The target was the HicB-like antitoxin of toxin-antitoxin system domain-containing protein, from bacteria.

Target sequence (possibly a single domain): MREVIIYHGEDSYWIAECPSLPGCISQGKTKEEAIQNAKEAISCYIHALEEDHLSVPSERFDAMVVAV

Starting antibody Fv, with heavy chain (HC) and light chain (LC) each numbered sequentially: VH: QVQLVQSGAEVKKPGSSVKVSCKASGGSFSTPYRSWVRQAPGQGLEWMGGIFILLDQTNYAQKFQGRVTITADESSAYMELSSLRSEDTAVYYCATPDFARGILSYAYWGQGTLVTVSS VL: DIQMTQSPSTLSASVGDRVTITCRASQNINNYLAWYQQKPGKAPNLLIYKASNLHTGVPSRFSGSGSGTEFTLTISSLQPDDLATYYCQQSNDLSTFGQGTKVEVK

Predicted structure:
Amino acid sequence: MREVIIYHGEDSYWIAECPSLPGCISQGKTKEEAIQNAKEAISCYIHALEEDHLSVPSERFDAMVVAV
Amino acid sequence: QVQLVQSGAEVKKPGSSVKVSCKASGGSFSTPYRSWVRQAPGQGLEWMGGIFILLDQTNYAQKFQGRVTITADESSAYMELSSLRSEDTAVYYCATPDFARGILSYAYWGQGTLVTVSS
Amino acid sequence: DIQMTQSPSTLSASVGDRVTITCRASQNINNYLAWYQQKPGKAPNLLIYKASNLHTGVPSRFSGSGSGTEFTLTISSLQPDDLATYYCQQSNDLSTFGQGTKVEVK
């Protein structure tokens, strides 16, 4: 299972990032849409790595939110 | 939308190298993969290789293995082709899928860079 | 490498005709096939991805079908703007383009 970070973007959109796959970012008009689009983006990213015979990055569980 | 802007046309002598750049701009999303496709005059499209930019991982078509190097920085990808021959005369395109929309195929293309190899 | 063979190489048709272009893979590529349109002097434009999905902004007269080794691009009623060269591309194992199909007007 890959962690996904959800946050507000511009123009009332939600942004979804998968930090274990650098640059894997999607959006949606709702949180649910952003999550669904992230699932598809993750699948595409992984397939493209596999089609090129490249290593798929390991899953990470170290995402944190801290006050600074 | 994402725009891919490539460096200008080049004229090269046989045996030399060429390096073409591809800068991504526009859009609110990252484009984490960049590929390079060339087209000789009057010919079809030919995939050369690609890079996962933030992973710095590449793979190349066997035909170009040993002559092509694809690299990237934060906003740009680069393709260098060495030991140029006249049959390397082509338009060189960069292209990227739209992973954010679940599209593995090349939704965005650069404008192309004509490389002419002549003696 | 996976070979991609398009037929026909050149096709002459009238406005309003139904146009069919085929693409054959040398081995199973599941549905990892795309179709592109290219006009002279321009970069290719994505039409179809995953064999049958119409890309945003592409007219509904374009459709794709097939899986495995045999794929078809169909233009239900040819328009003047559809005069171009068409390429298929597999992305199941690295990537390979077909040789192209040039569509001309009678």

All structures and binding effects described here were predicted by computation, and none is an experimental result.

## Mutant 1: HC R101L

HC Arg101, in CDR-H3, made only glancing contact with target Glu40. The leucine mutant underperformed the starting design, which served as the first reference, in silico. Leu101 had no steady contact with the target. Even a loosely placed positive charge may have been useful near the glutamate.

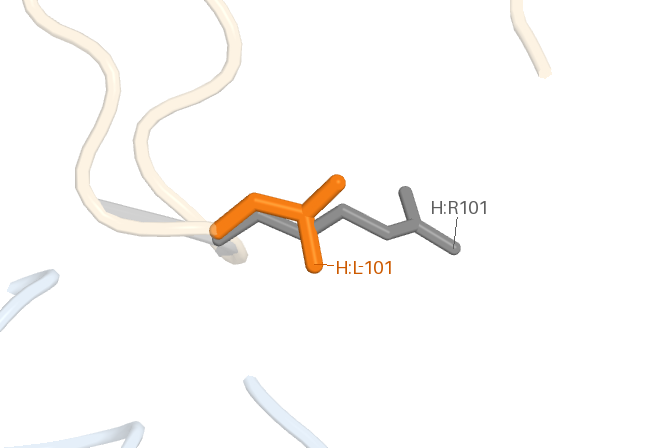
HC R101L, with no target residue near enough to draw; close-ups show the old side chain in gray, the new one in orange and target residues in blue. Each close-up shows one of several predicted models, with close polar atoms joined by dashes; the discussion ignores those that don't recur across predictions.

## Mutant 2: HC F29Y

HC Phe29, in CDR-H1, lay against target Ile25, Ser26 and Gln27. With tyrosine there, the design was level with the reference in silico, and the mutation was not kept. Tyr29 only grazed Ile25, so the original packing along this target strand probably contributed little.

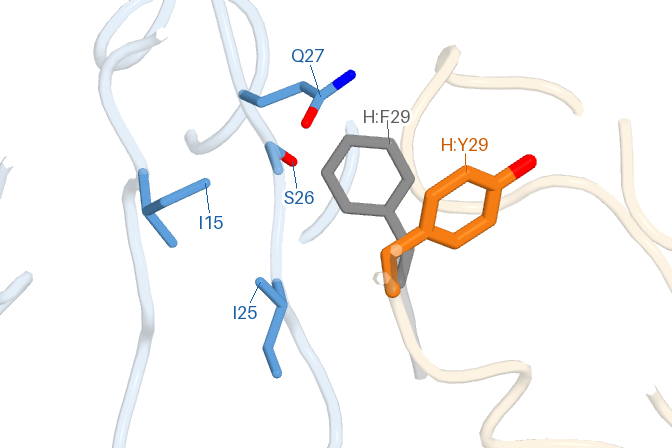
HC F29Y with target Ile15, Ile25, Ser26 and Gln27.

## Mutant 3: LC S91H

The backbone of LC Ser91, in CDR-L3, formed a hydrogen bond with target His47. Histidine made no appreciable difference in silico, so serine stayed. His91 merely brushed target His47 and Glu51, which suggested that the lost bond was dispensable.

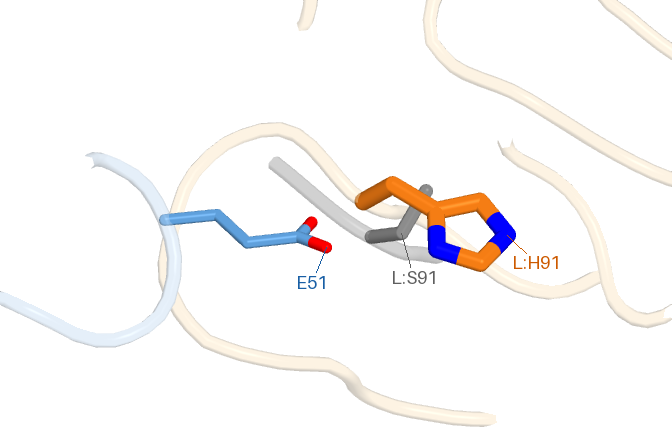
LC S91H beside target Glu51.

## Mutant 4: HC P32N

HC Pro32, in CDR-H1, rested on target Gly23 and Tyr45. Asparagine underperformed in silico and was dropped. It formed hydrogen bonds to Tyr45 and the backbone of target Pro22, but these apparently did not make up for proline's compact nonpolar ring or its restraint on the loop.

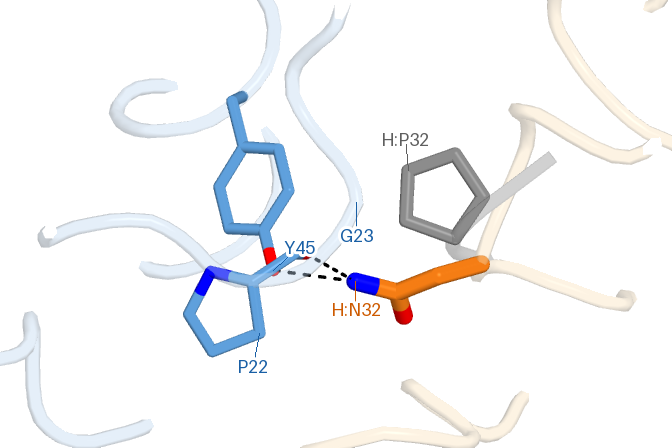
HC P32N with target Pro22, Gly23 and Tyr45.

## Mutant 5: HC L54F/L104I, LC Y32W

HC Leu54 (CDR-H2) touched target Pro22, HC Leu104 (CDR-H3) touched target Cys44 and His47, and LC Tyr32 (CDR-L1) also lay against His47. The combination outperformed the reference in silico and replaced it.

HC Phe54 covered target Gly23 as well as Pro22, HC Ile104 added target Ala48 to its contacts, and LC Trp32 stayed on His47. Aromatic rings fit well against proline and exposed glycine, and broader nonpolar coverage was a plausible source of the gain. No single mutation could be credited.

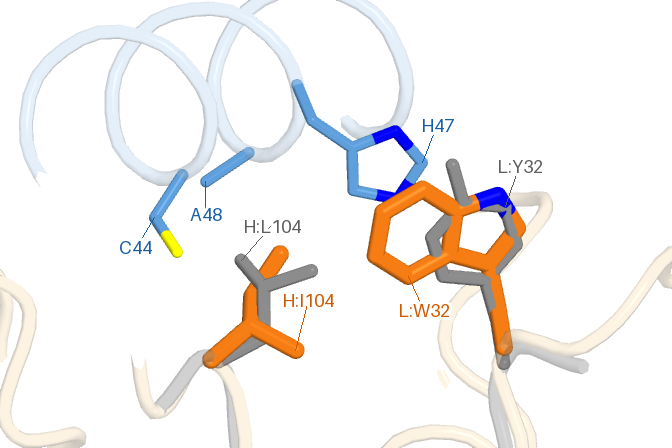
HC L104I and LC Y32W with target Cys44, His47 and Ala48.

## Mutant 6: HC G102R

HC Gly102, in CDR-H3, sat at the fringe of target Glu40 and Cys44. In silico, the arginine mutant underperformed, and the reference stood. Arg102 did gain a hydrogen bond to target Asn37, along with packing and a salt bridge to Glu40, so the contacts did not explain the result. The loop may have needed glycine's small size or backbone freedom.

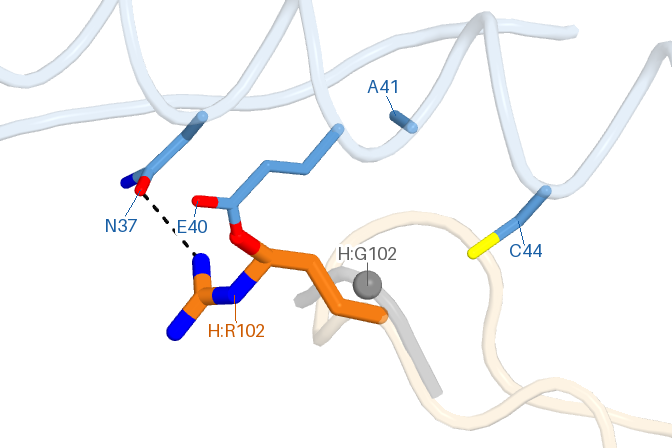
HC G102R with target Asn37, Glu40, Ala41 and Cys44.

## Mutant 7: HC F52N/N59F, LC L94G

In CDR-H2, HC Phe52 covered target Tyr45, Ala48, Leu49 and Leu54, while HC Asn59 leaned on target Asp52 and hydrogen-bonded to its backbone. LC Leu94, in CDR-L3, touched target Asp52 and His53 and shared a backbone-to-backbone hydrogen bond with target Glu51. Mutated together, they underperformed in silico, and none was carried forward.

HC Asn52 offered only a hydrogen bond to Tyr45. HC Phe59 lay against target Asp52 and Leu54 without a hydrogen bond, and LC Gly94 kept just the backbone bond. Elsewhere, HC Tyr33 gained packing on Ala48 and hydrogen bonds to the Ala48 and Leu49 backbones, while HC Pro32 left target Gly23. Taking the ring off a hydrophobic patch was a likely cost, though it was not tested alone.

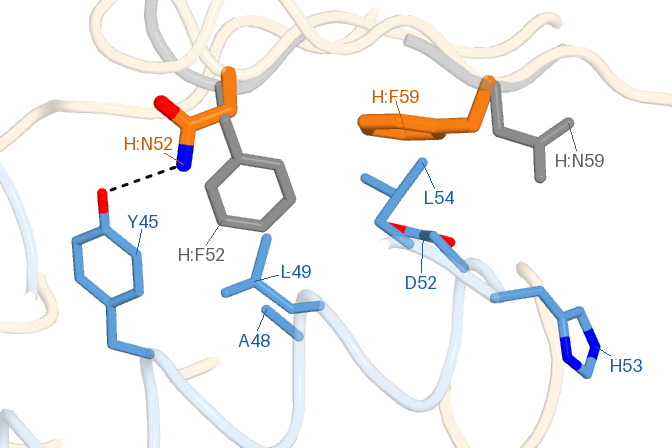
HC F52N/N59F with target Tyr45, Ala48, Leu49, Asp52, His53 and Leu54.

## Mutant 8: HC F52I/N59L/I104Y

This mutant again replaced HC Phe52, on the patch around target Tyr45 and Leu49, and HC Asn59, bonded to the target Asp52 backbone. It also changed HC Ile104, which touched target Cys44, His47 and Ala48. It underperformed by a wide margin in silico and was discarded. The antibody could not be placed reliably on the target, leaving no contacts to interpret. Keeping HC position 52 hydrophobic was not enough in this combination, but any of the mutations could have been responsible.

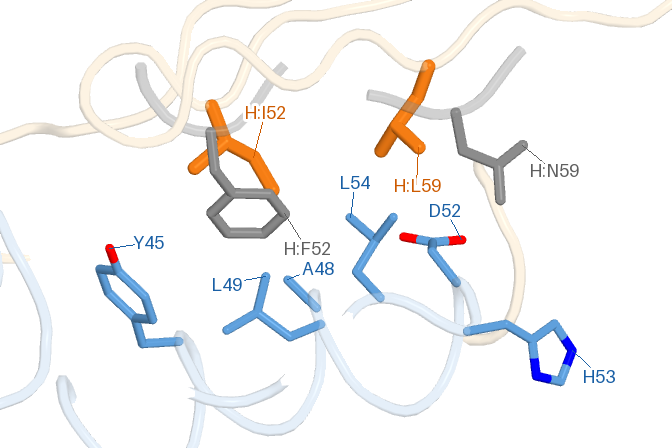
HC F52I/N59L with target Tyr45, Ala48, Leu49, Asp52, His53 and Leu54.

## Mutant 9: LC L94D

LC Leu94 lay against target Asp52 and His53, with its backbone bonded to that of target Glu51. Aspartate performed on a par with the reference in silico and was not adopted. The backbone bond survived, while the packing disappeared and the new carboxylate sat near the like-charged Asp52. This position seemed to depend little on its side chain.

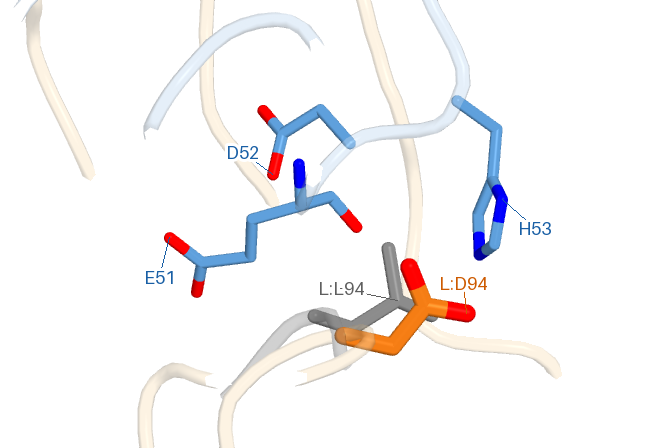
LC L94D with target Glu51, Asp52 and His53.

## Mutant 10: HC P32F

Phenylalanine replaced HC Pro32, the residue seated on target Gly23 and Tyr45. The mutant underperformed severely in silico, so proline remained. No trustworthy binding arrangement emerged. Taken with the asparagine result, this suggested a snug site suited to proline's shape, with too little room for a large ring.

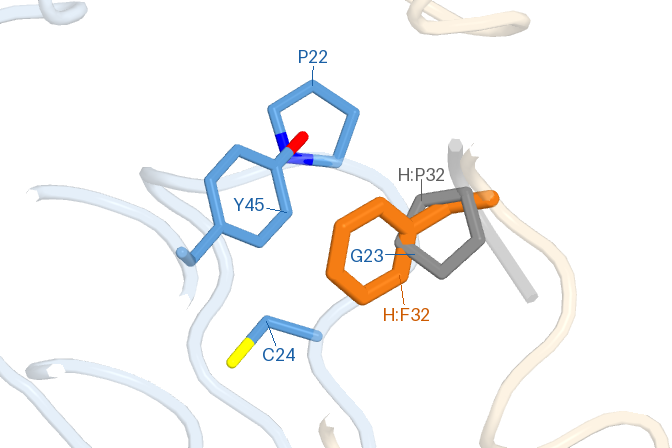
HC P32F with target Pro22, Gly23, Cys24 and Tyr45.

## Mutant 11: HC F54N/G102R/I103V

HC Phe54 covered target Pro22 and Gly23. In CDR-H3, HC Gly102 lightly touched target Glu40 and Cys44, and HC Ile103 just reached Cys44. In silico this mutant greatly underperformed the reference and was set aside. The modelled complex was too uncertain for its contacts to be read. G102R had already been unfavorable alone, and losing the aromatic cover on Pro22 may have added to the damage.

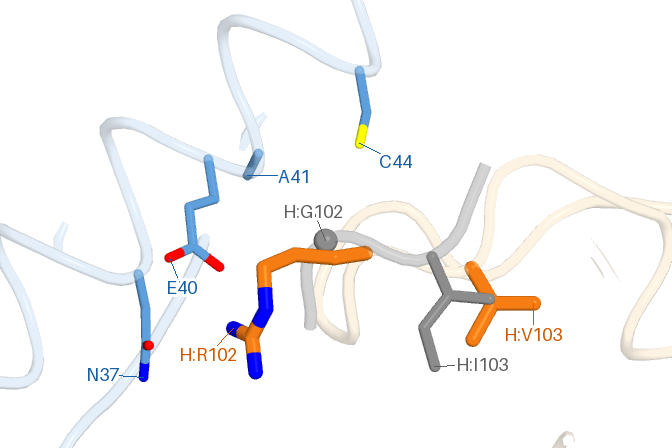
HC G102R/I103V with target Asn37, Glu40, Ala41 and Cys44.

## Mutant 12: HC I104R

HC Ile104 sat on the target helix at Cys44, His47 and Ala48. Arginine roughly matched it in silico, leaving the reference unchanged. Arg104 retained the Ala48 contact, lost the others and formed a salt bridge with target Glu51. The charge pair may have offset the reduced packing.

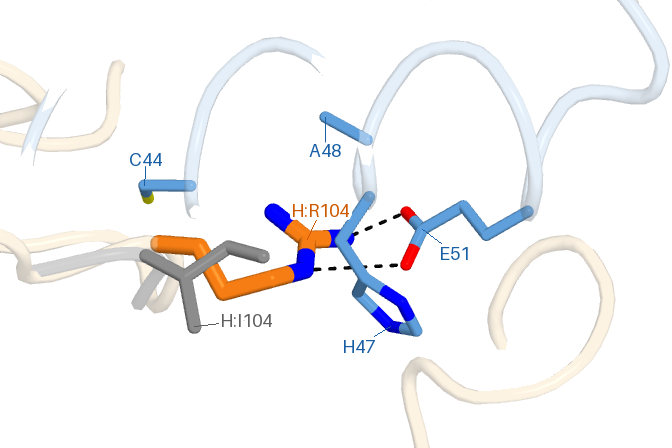
HC I104R with target Cys44, His47, Ala48 and Glu51.

## Mutant 13: HC I104M

Methionine was next tried in place of HC Ile104, against the same target Cys44, His47 and Ala48. It underperformed in silico and was not retained. Met104 touched the same residues, and the backbone of HC Ala100 even gained a hydrogen bond to target Ser26, so the contacts gave no explanation for the decline.

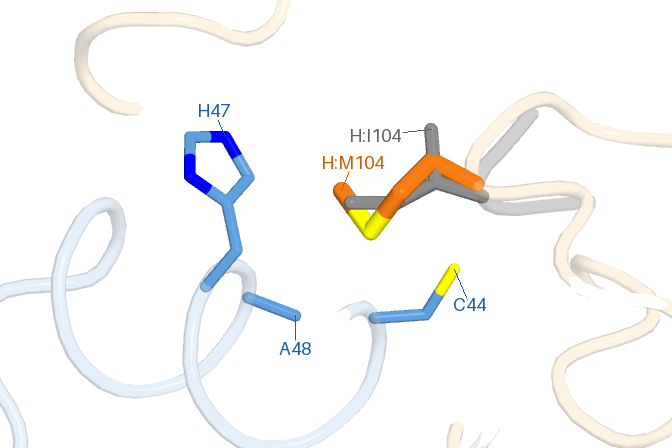
HC I104M with target Cys44, His47 and Ala48.

## Mutant 14: HC T58A

HC Thr58, in CDR-H2, had only marginal contact with target Leu54. The alanine mutant outperformed the reference in silico and took its place. Ala58 was just as marginal at the interface, so any benefit was presumably indirect, perhaps through the positioning of CDR-H2.

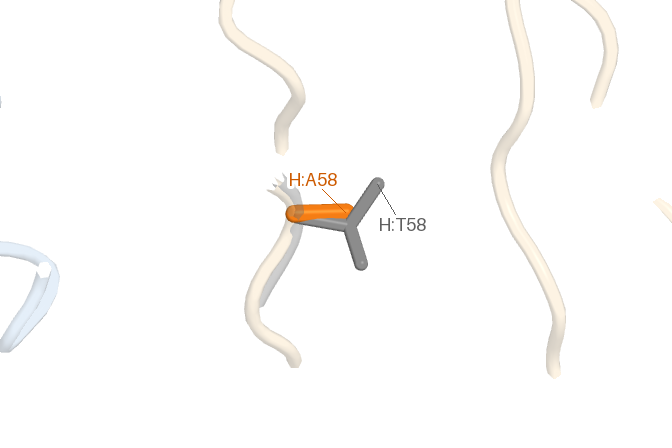
HC T58A, with no target residue near enough to draw.

## Mutant 15: HC Y33K

HC Tyr33, in CDR-H1, lay against target Asp52 and hydrogen-bonded to it. Lysine outperformed tyrosine in silico, and this mutant became the reference. Lys33 formed salt bridges with target Glu51 and Asp52. A flexible, positively charged side chain probably complemented this acidic end of the helix better than a neutral hydroxyl had.

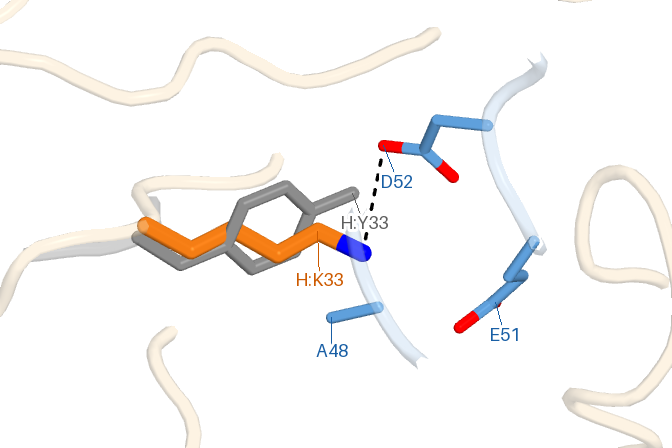
HC Y33K with target Ala48, Glu51 and Asp52.

## Mutant 16: HC L55W

HC Leu55, in CDR-H2, nestled among target Pro22, Tyr45, Leu49 and Pro57. Tryptophan underperformed markedly in silico, and leucine was kept.

Trp55 reached the same residues, but contacts were lost elsewhere. HC Ser30 gave up its hydrogen bond to the target Gly23 backbone, HC Pro32 came off Gly23, and framework HC Trp47 came off target Asp52. The bulky indole probably overfilled the pocket and shifted the antibody out of position.

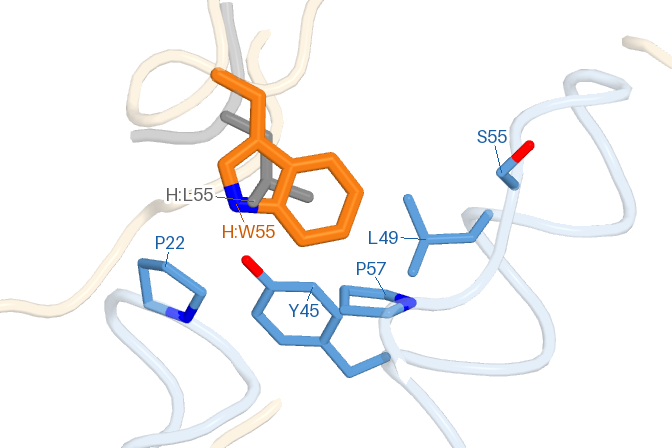
HC L55W with target Pro22, Tyr45, Leu49, Ser55 and Pro57.

## Mutant 17: HC F52A/I104M, LC S95D

HC Phe52 spanned target Tyr45, Ala48, Leu49 and Leu54, and HC Ile104 touched target Cys44, His47 and Ala48. LC Ser95, in CDR-L3, skimmed target Glu51. The result in silico was a large underperformance, and the reference held.

HC Ala52 hardly reached target Leu49 and Leu54, HC Met104 missed Ala48, and LC Asp95 brought negative charge close to target Glu51 and Asp52. HC Leu55 also lost Tyr45, although HC Gln57 picked up target Ser55. An emptied hydrophobic site, charge repulsion and the previously unfavorable methionine could all have contributed.

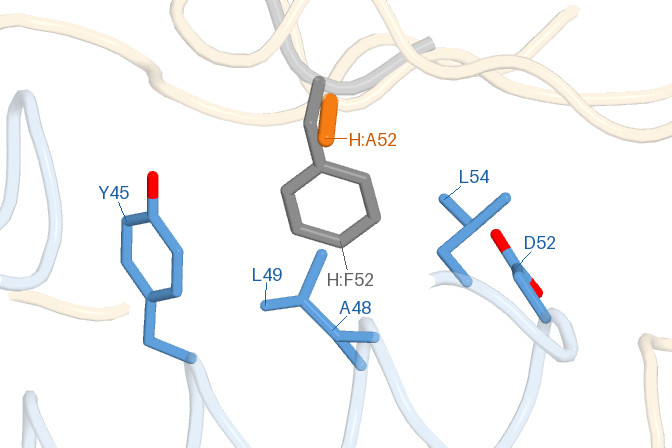
HC F52A with target Tyr45, Ala48, Leu49, Asp52 and Leu54.

## Mutant 18: HC I104P

Proline was substituted for HC Ile104, which contacted target Cys44, His47 and Ala48. The mutant neither outperformed nor underperformed in silico and was not taken forward. Pro104 touched only Cys44. As with arginine, reduced packing carried no clear penalty, so contact area alone did not appear to govern this position.

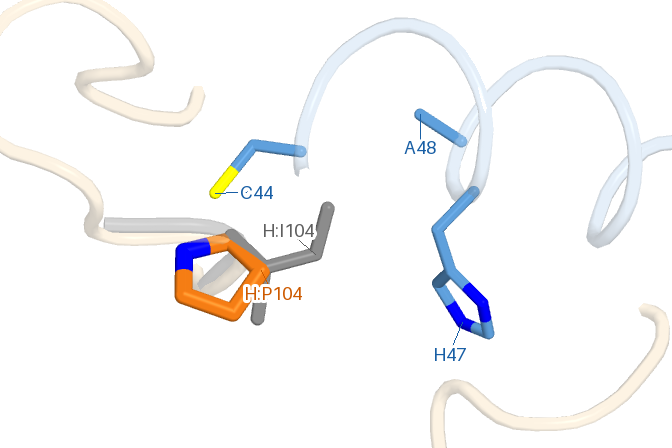
HC I104P with target Cys44, His47 and Ala48.

## Final design and target preferences

The best design was mutant 15, carrying HC Y33K/L54F/T58A/L104I and LC Y32W. It far outperformed the starting antibody in silico, and its interface was predicted with confidence.

Final sequence: VH: QVQLVQSGAEVKKPGSSVKVSCKASGGSFSTPKRSWVRQAPGQGLEWMGGIFIFLDQANYAQKFQGRVTITADESSAYMELSSLRSEDTAVYYCATPDFARGIISYAYWGQGTLVTVSS VL: DIQMTQSPSTLSASVGDRVTITCRASQNINNWLAWYQQKPGKAPNLLIYKASNLHTGVPSRFSGSGSGTEFTLTISSLQPDDLATYYCQQSNDLSTFGQGTKVEVK

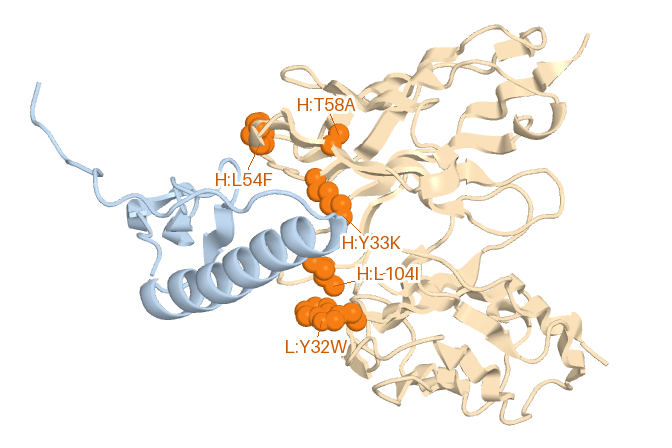
The final complex, with the target in pale blue, the antibody in pale orange and the side chains that differ from the start as orange spheres.

The predictions favored closely fitted nonpolar side chains over the target surface formed by Pro22, Gly23, Tyr45, Ala48, Leu49, Leu54 and Pro57. That meant compact proline at HC 32, leucine at HC 55 and phenylalanine at HC 52, although the last was only ever replaced alongside other mutations. HC Phe99, never varied, continued this packing along target Ala41, Cys44, Tyr45 and Ala48. HC Phe54, HC Ile104 and LC Trp32 were favored as a set, with the tryptophan against target His47.

At target Glu51 and Asp52, the predictions favored a positive charge, supplied by HC Lys33. Hydrogen bonds from HC Ser30, HC Asn59 and LC residues 91, 93 and 94 surrounded the nonpolar core. Alanine was preferred at HC 58 for reasons the contacts did not reveal. HC 29, LC 91 and LC 94 tolerated their single mutations, and HC 104 accepted arginine or proline but not methionine.

The predictions argued most strongly against large aromatics at HC 32 and HC 55, and against the combinations that removed HC Phe52 or HC Phe54. They also disfavored leucine in place of HC Arg101. Asparagine at HC 32 and arginine at HC 102 were best avoided too: both added polar contacts, yet both made the design worse in silico.